Q: The target is a bacterial HTH LytTR-type domain-containing protein.

Target sequence: MWVLQRNREREVLIQTGDTVVKIPVSQILYIEKSKNYLEYHTRDQVYRIRGTIADVEDAFRKEGFSKCISGCLVNLKYVTKASKDTVWLSDITLPISRQRRNGFKEDLMRYMGGGY

Starting minibinder: MPRRRILVNFEPFSGGRPVIVFAELASERELEELLRFILREYGGEMSEEELAELLRRLREEWERAQ

In silico complex, binder last:
């Protein structure tokens, strides 16, 4: 019985050309802007579609992501280590900008302290 | 024939599955194919009212993006 469940897991649909892909948000490690594209990095592959971090930031923050630099959102679920200027997702390293240092740390501590 | 970029972040209001839709569409035919895919994949994942609203927003964004 799911009557008291809050919401079902968010999914991302990406359609480019003749291809539509459905990606559960929980499978995304980080989202990175590359030129005019957002790259959705999963364990198996990278999905690309035009966009900006600003377009998606609010939605992904609700799913436990945090911006480490202006061009990258990290799924806090996968963070294994962080320093003042670097975050690790196991063997993947990503920078943390000065502007995001305090906010990213706050988000990470809040995530680790429990969900809302 | 530039492709139109569409983004809809759908927050359900009747217990449905939240979904973010990104699409680069070149024609109304491609839009209709996306809408059919959504009906097929989410027909049991949200209410009829939620599905209708998602489709309406996608069409609205298609029209606005030109």

A: All structures and binding outcomes here are computer predictions, not measurements.

Q: Weaker or stronger: the binder with R17N and P18D?

A: Much weaker, by prediction. In the parent sequence, loop residue R17 forms a salt bridge with target E11, while P18 rests against target R8 and R10. The variant has no reliable bound structure, and either mutation could be responsible.

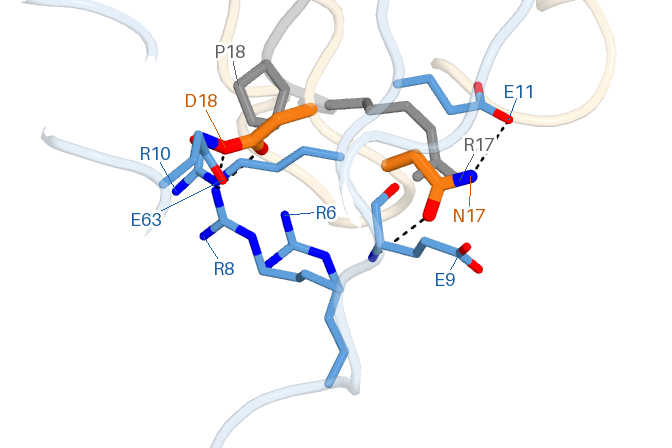
R17N and P18D near target R8, R10 and E11, with old side chains gray, new ones orange and target residues blue. In every panel, a dashed line is a polar contact in that particular model; the discussion ignores those that don't recur across predictions.

Q: What happens to binding in the L34Y, E45W variant?

A: It likely drops sharply. In the binder's first helix, L34 lies against target Q15, while E45 makes no lasting contact. The model cannot place the variant with confidence; added bulk may be the problem.

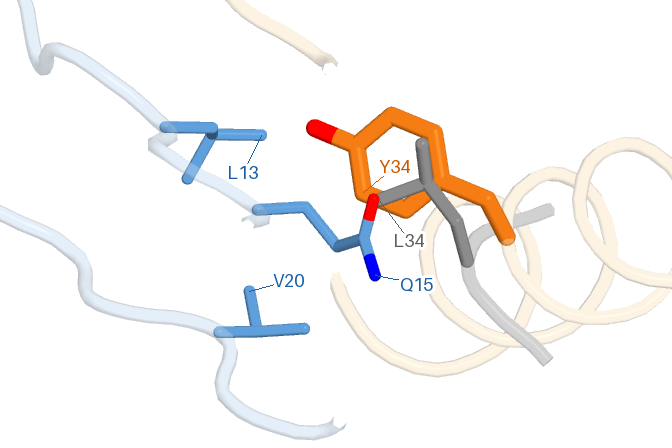
L34Y with target L13, Q15 and V20.

Q: What is the expected effect of R3H with G44W?

A: They are expected to diminish binding greatly. Binder R3 only grazes target G17, and G44 has no stable contact, so these contacts don't explain why the complex becomes uncertain.

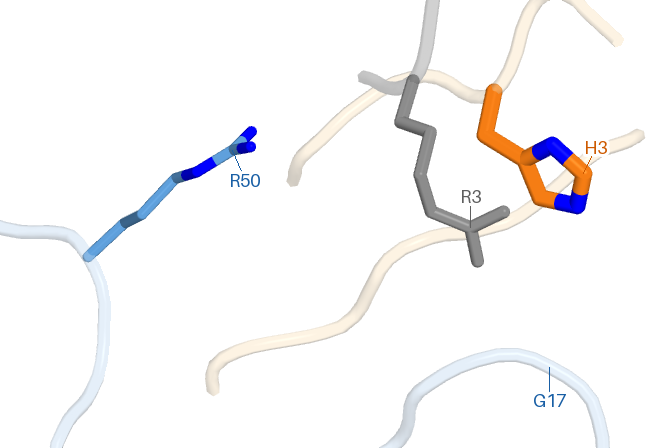
R3H with target G17 and R50.

Q: Briefly: E11K plus I20L, and binding?

A: Predicted to impair it badly, leaving no dependable complex. Binder E11 pairs with target R10, which lysine would probably repel. I20, in the binder's second strand, nestles against target R10, A59 and F60, where leucine's different branching may fit poorly.

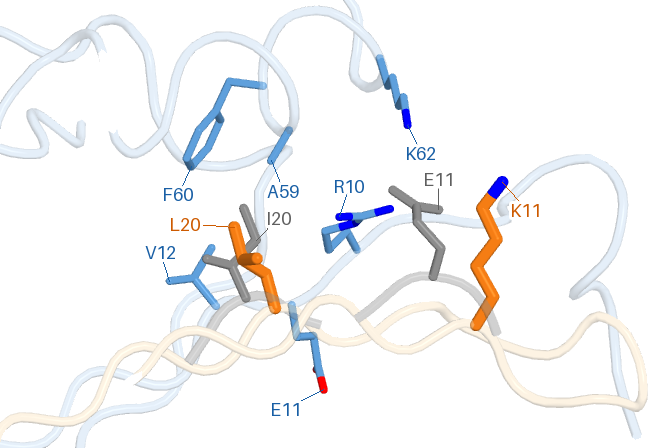
E11K and I20L near target R10, A59 and F60.

Q: Is binding lost with Y42Q?

A: Yes, predicted binding declines steeply, and the binder's placement becomes unclear. Y42, on its first helix, hydrogen-bonds to target E11 and covers target L13. Glutamine presumably lacks the reach and ring surface to do both.

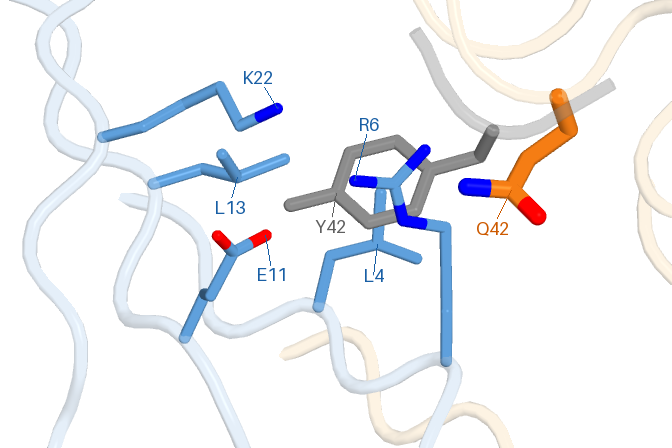
Y42Q with target E11, L13 and K22.

Q: Weaker or stronger with V19A?

A: Far weaker in the model, with no convincing bound arrangement. V19, in the binder's second strand, also touches target L13. Alanine offers less hydrophobic surface and favors strands less, either of which could matter.

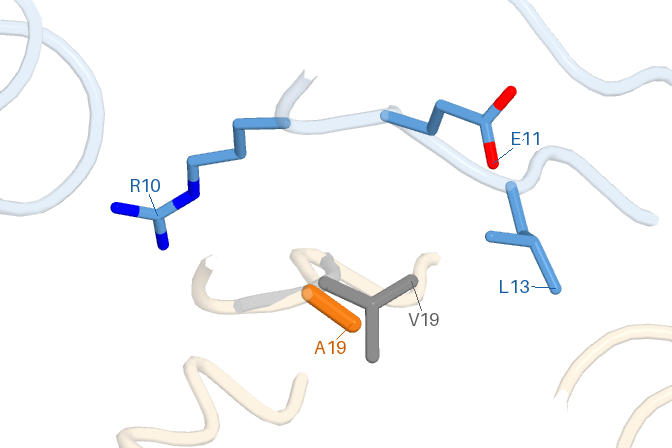
V19A with target R10, E11 and L13.

Q: What happens to binding with N9E?

A: It likely falls a long way. This first-strand position trades its hydrogen bond to target R10 for contact with target A59 and a salt bridge to target K62. Among other shifts, binder F22 loses target V12 and I14. The new charge pair apparently cannot compensate.

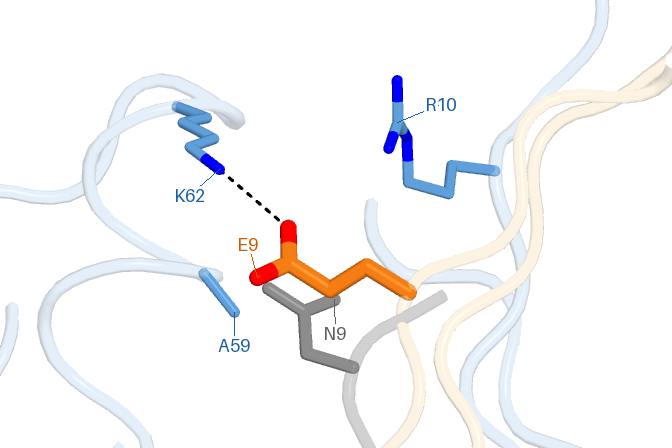
N9E with target R10, A59 and K62.

Q: What effect is expected from R17L?

A: A large loss of binding is expected, with no trustworthy complex. Leucine cannot reproduce arginine's salt bridge to target E11 or its hydrogen bond to the backbone of target E9, suggesting that these anchor the binder's loop.

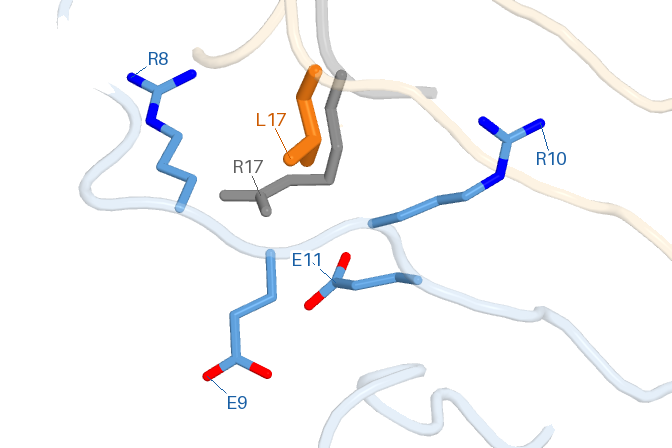
R17L with target R8, E9, R10 and E11.

Q: Briefly: R5V plus P18K?

A: Essentially no predicted effect, so the parent sequence stays. Binder V5 still touches target R50 but gives up the salt bridge to target D55. K18 keeps the backbone hydrogen bond to target E11, despite bringing positive charge near target R10. Both positions seem tolerant, unless the effects cancel.

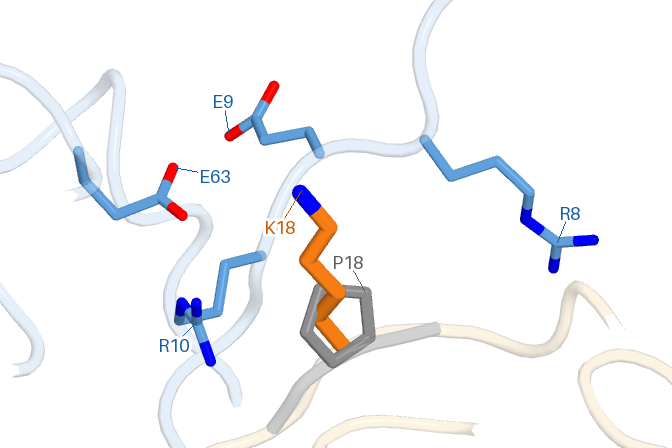
P18K with target R8, E9 and R10.

Q: Is binding lost with R3Q and E11P?

A: Yes, it is predicted to decline heavily. Binder position 3 loses only a faint touch on target G17, but P11 merely brushes target R10, where glutamate made a salt bridge. That seems the likelier cause, though it isn't isolated.

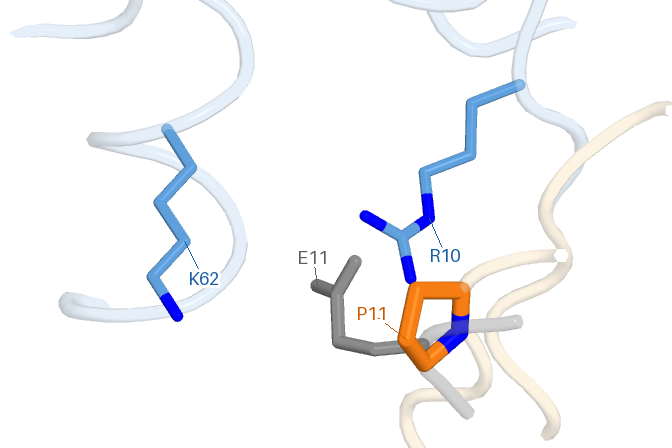
E11P with target R10 and K62.

Q: Weaker or stronger with R17G and E45M?

A: Predicted to be much weaker. Binder G17 hardly reaches target E9, R10 or E11, and position 45 still has no steady partner. Some contacts form elsewhere, but binder N9 and E11 both lose their bonds to target R10, as though the loop needs arginine to hold it.

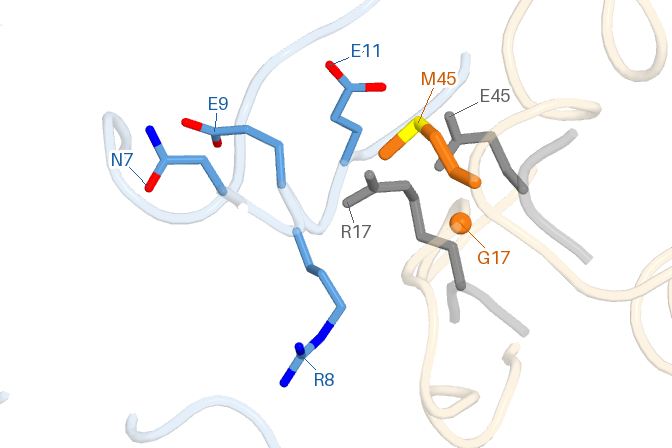
R17G and E45M near target R8, E9 and E11.

Q: What happens to binding with R17D and F22Y?

A: It likely plunges, and no clear complex emerges. Binder D17 would put negative charge near target E11. F22, in the second strand, sits among target V12, I14, Y40, I49 and V56, a largely hydrophobic pocket that may not welcome a hydroxyl. Losing R17 could alone suffice.

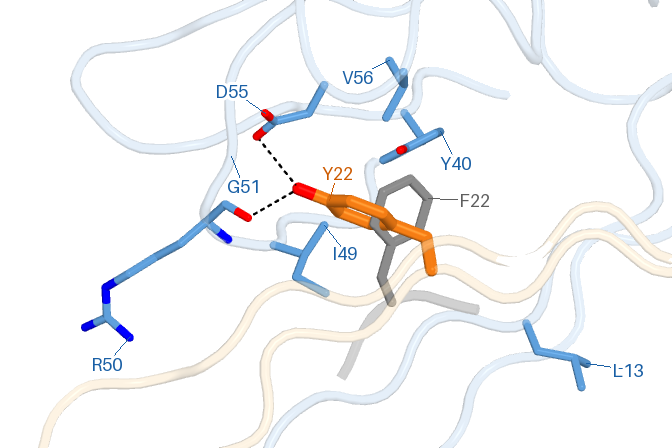
F22Y with target Y40, I49 and V56.

Q: What is expected from R5N with V19Y?

A: Greatly diminished binding is expected, with the binder's position unresolved. Asparagine cannot keep R5's salt bridge to target D55, though the R5V variant managed without it. Tyrosine crowding target L13 is therefore the more plausible cause.

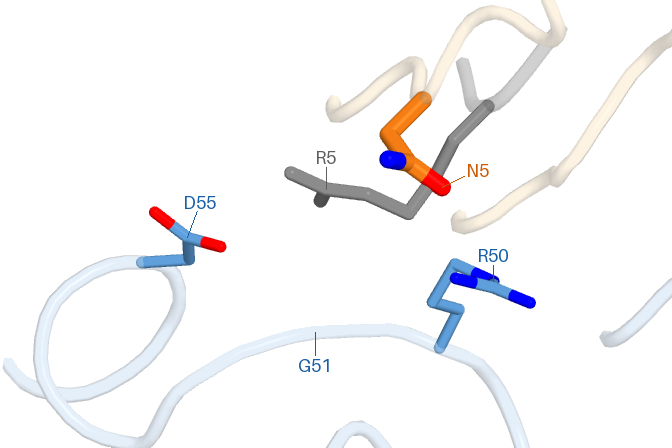
R5N with target R50, G51 and D55.

Q: Briefly: F22I and binding?

A: Predicted to improve it, so this becomes the parent sequence. Binder I22 keeps target V12, Y40 and I49 and the backbone hydrogen bonds to target L13 and Q15, while releasing target I14 and V56. Binder E30 gains a hydrogen bond to Q15, involving backbone. A compact, strand-favoring side chain may let the paired strands settle better.

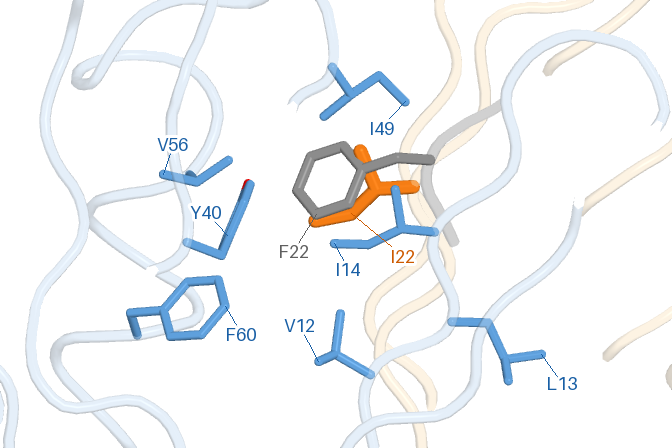
F22I with target V12, I14, Y40, I49 and V56.

Q: Is binding lost with N9W and E30H?

A: Yes, predicted binding falls far below the new parent sequence's. H30, on the binder's first helix, adds a hydrogen bond to target D18. W9 leans on target A59 and K62 but drops the bond to target R10, which binder E11 and I20 also lose as a partner. As with N9E, disengaging R10 may be costly.

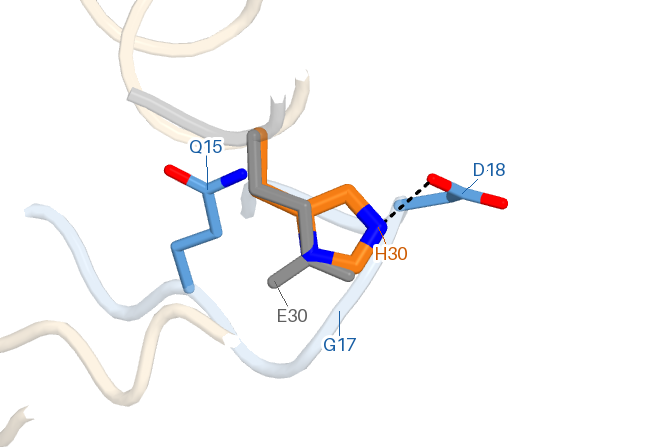
E30H with target Q15, G17 and D18.

Q: Weaker or stronger with G15T and I20K?

A: Far weaker in the prediction, with no credible placement. Binder loop residue G15 lies just within reach of target R8, and threonine may restrict its backbone. Replacing I20 would put a positive charge against target V12, F60 and R10, probably a poor match.

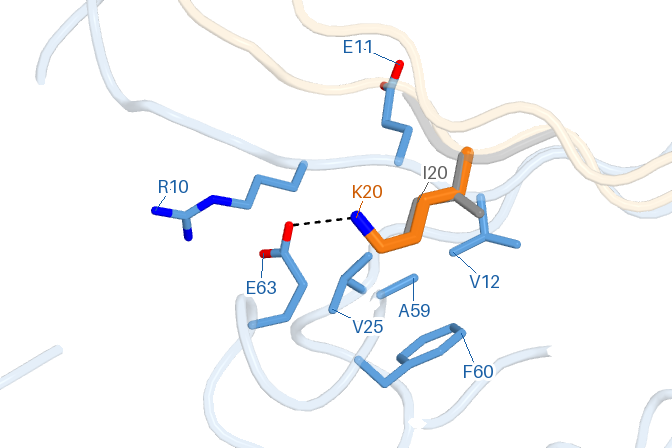
I20K with target R10, V12 and F60.

Q: What happens to binding with L7F and E30Q?

A: It likely goes up, and both mutations join the parent sequence. F7, in the binder's first strand, meets target V56 as leucine did. Q30 keeps its contacts with target Q15 and G17 and adds a hydrogen bond to target D18. Removing negative charge beside that aspartate may help, but neither mutation appears alone.

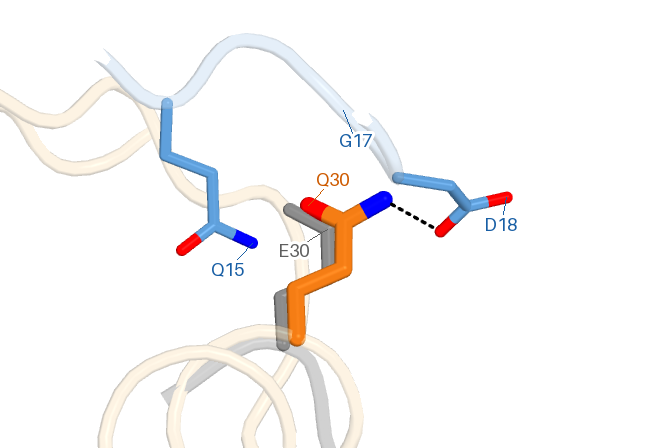
E30Q with target Q15, G17 and D18.

Q: What is the expected effect of A23L?

A: It is expected to diminish binding severely. Like alanine, leucine at this second-strand position scarcely meets target Q15 and I49. Elsewhere, binder R5 gains target G51, but binder G15, I22 and L25 lose contacts with target R8, Y40 and Q15, respectively. The extra bulk may shift the binder.

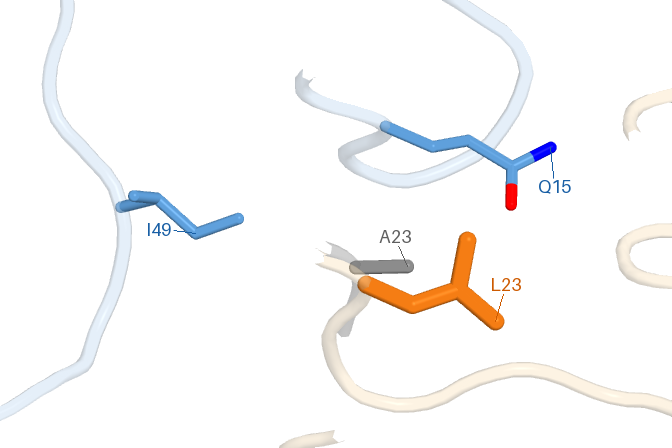
A23L with target Q15 and I49.

Q: Which design comes out best?

A: The one carrying L7F, F22I and E30Q. It has a confidently modelled interface and is predicted to bind far better than the starting design.

Final sequence: MPRRRIFVNFEPFSGGRPVIVIAELASERQLEELLRFILREYGGEMSEEELAELLRRLREEWERAQ

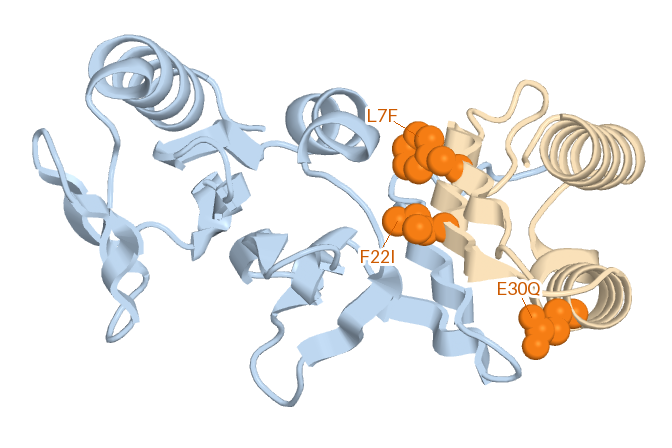
The final complex, with the target pale blue, the binder pale orange and the mutated side chains as orange spheres.

Q: What does this target want from a binder?

A: The predictions favor a strand that pairs with the backbone of target E11, L13 and Q15, using branched hydrophobic side chains: binder V19 against target L13, I20 against target V12 and F60, and I22 against target V12, Y40 and I49. Binder Y42 also covers L13 while bonding to target E11.

Around that core, they favor binder R17 opposite target E11, and binder N9 and E11 holding target R10. Neutral, polar Q30 beside target D18 and aromatic F7 on target V56 are favored as a pair.

They argue against replacing binder R17, N9 or Y42, shrinking V19 or enlarging A23. Less certainly, since those steps combine mutations, they disfavor losing the acid at binder position 11, putting charge at 20, or placing tyrosine at 19 or 22.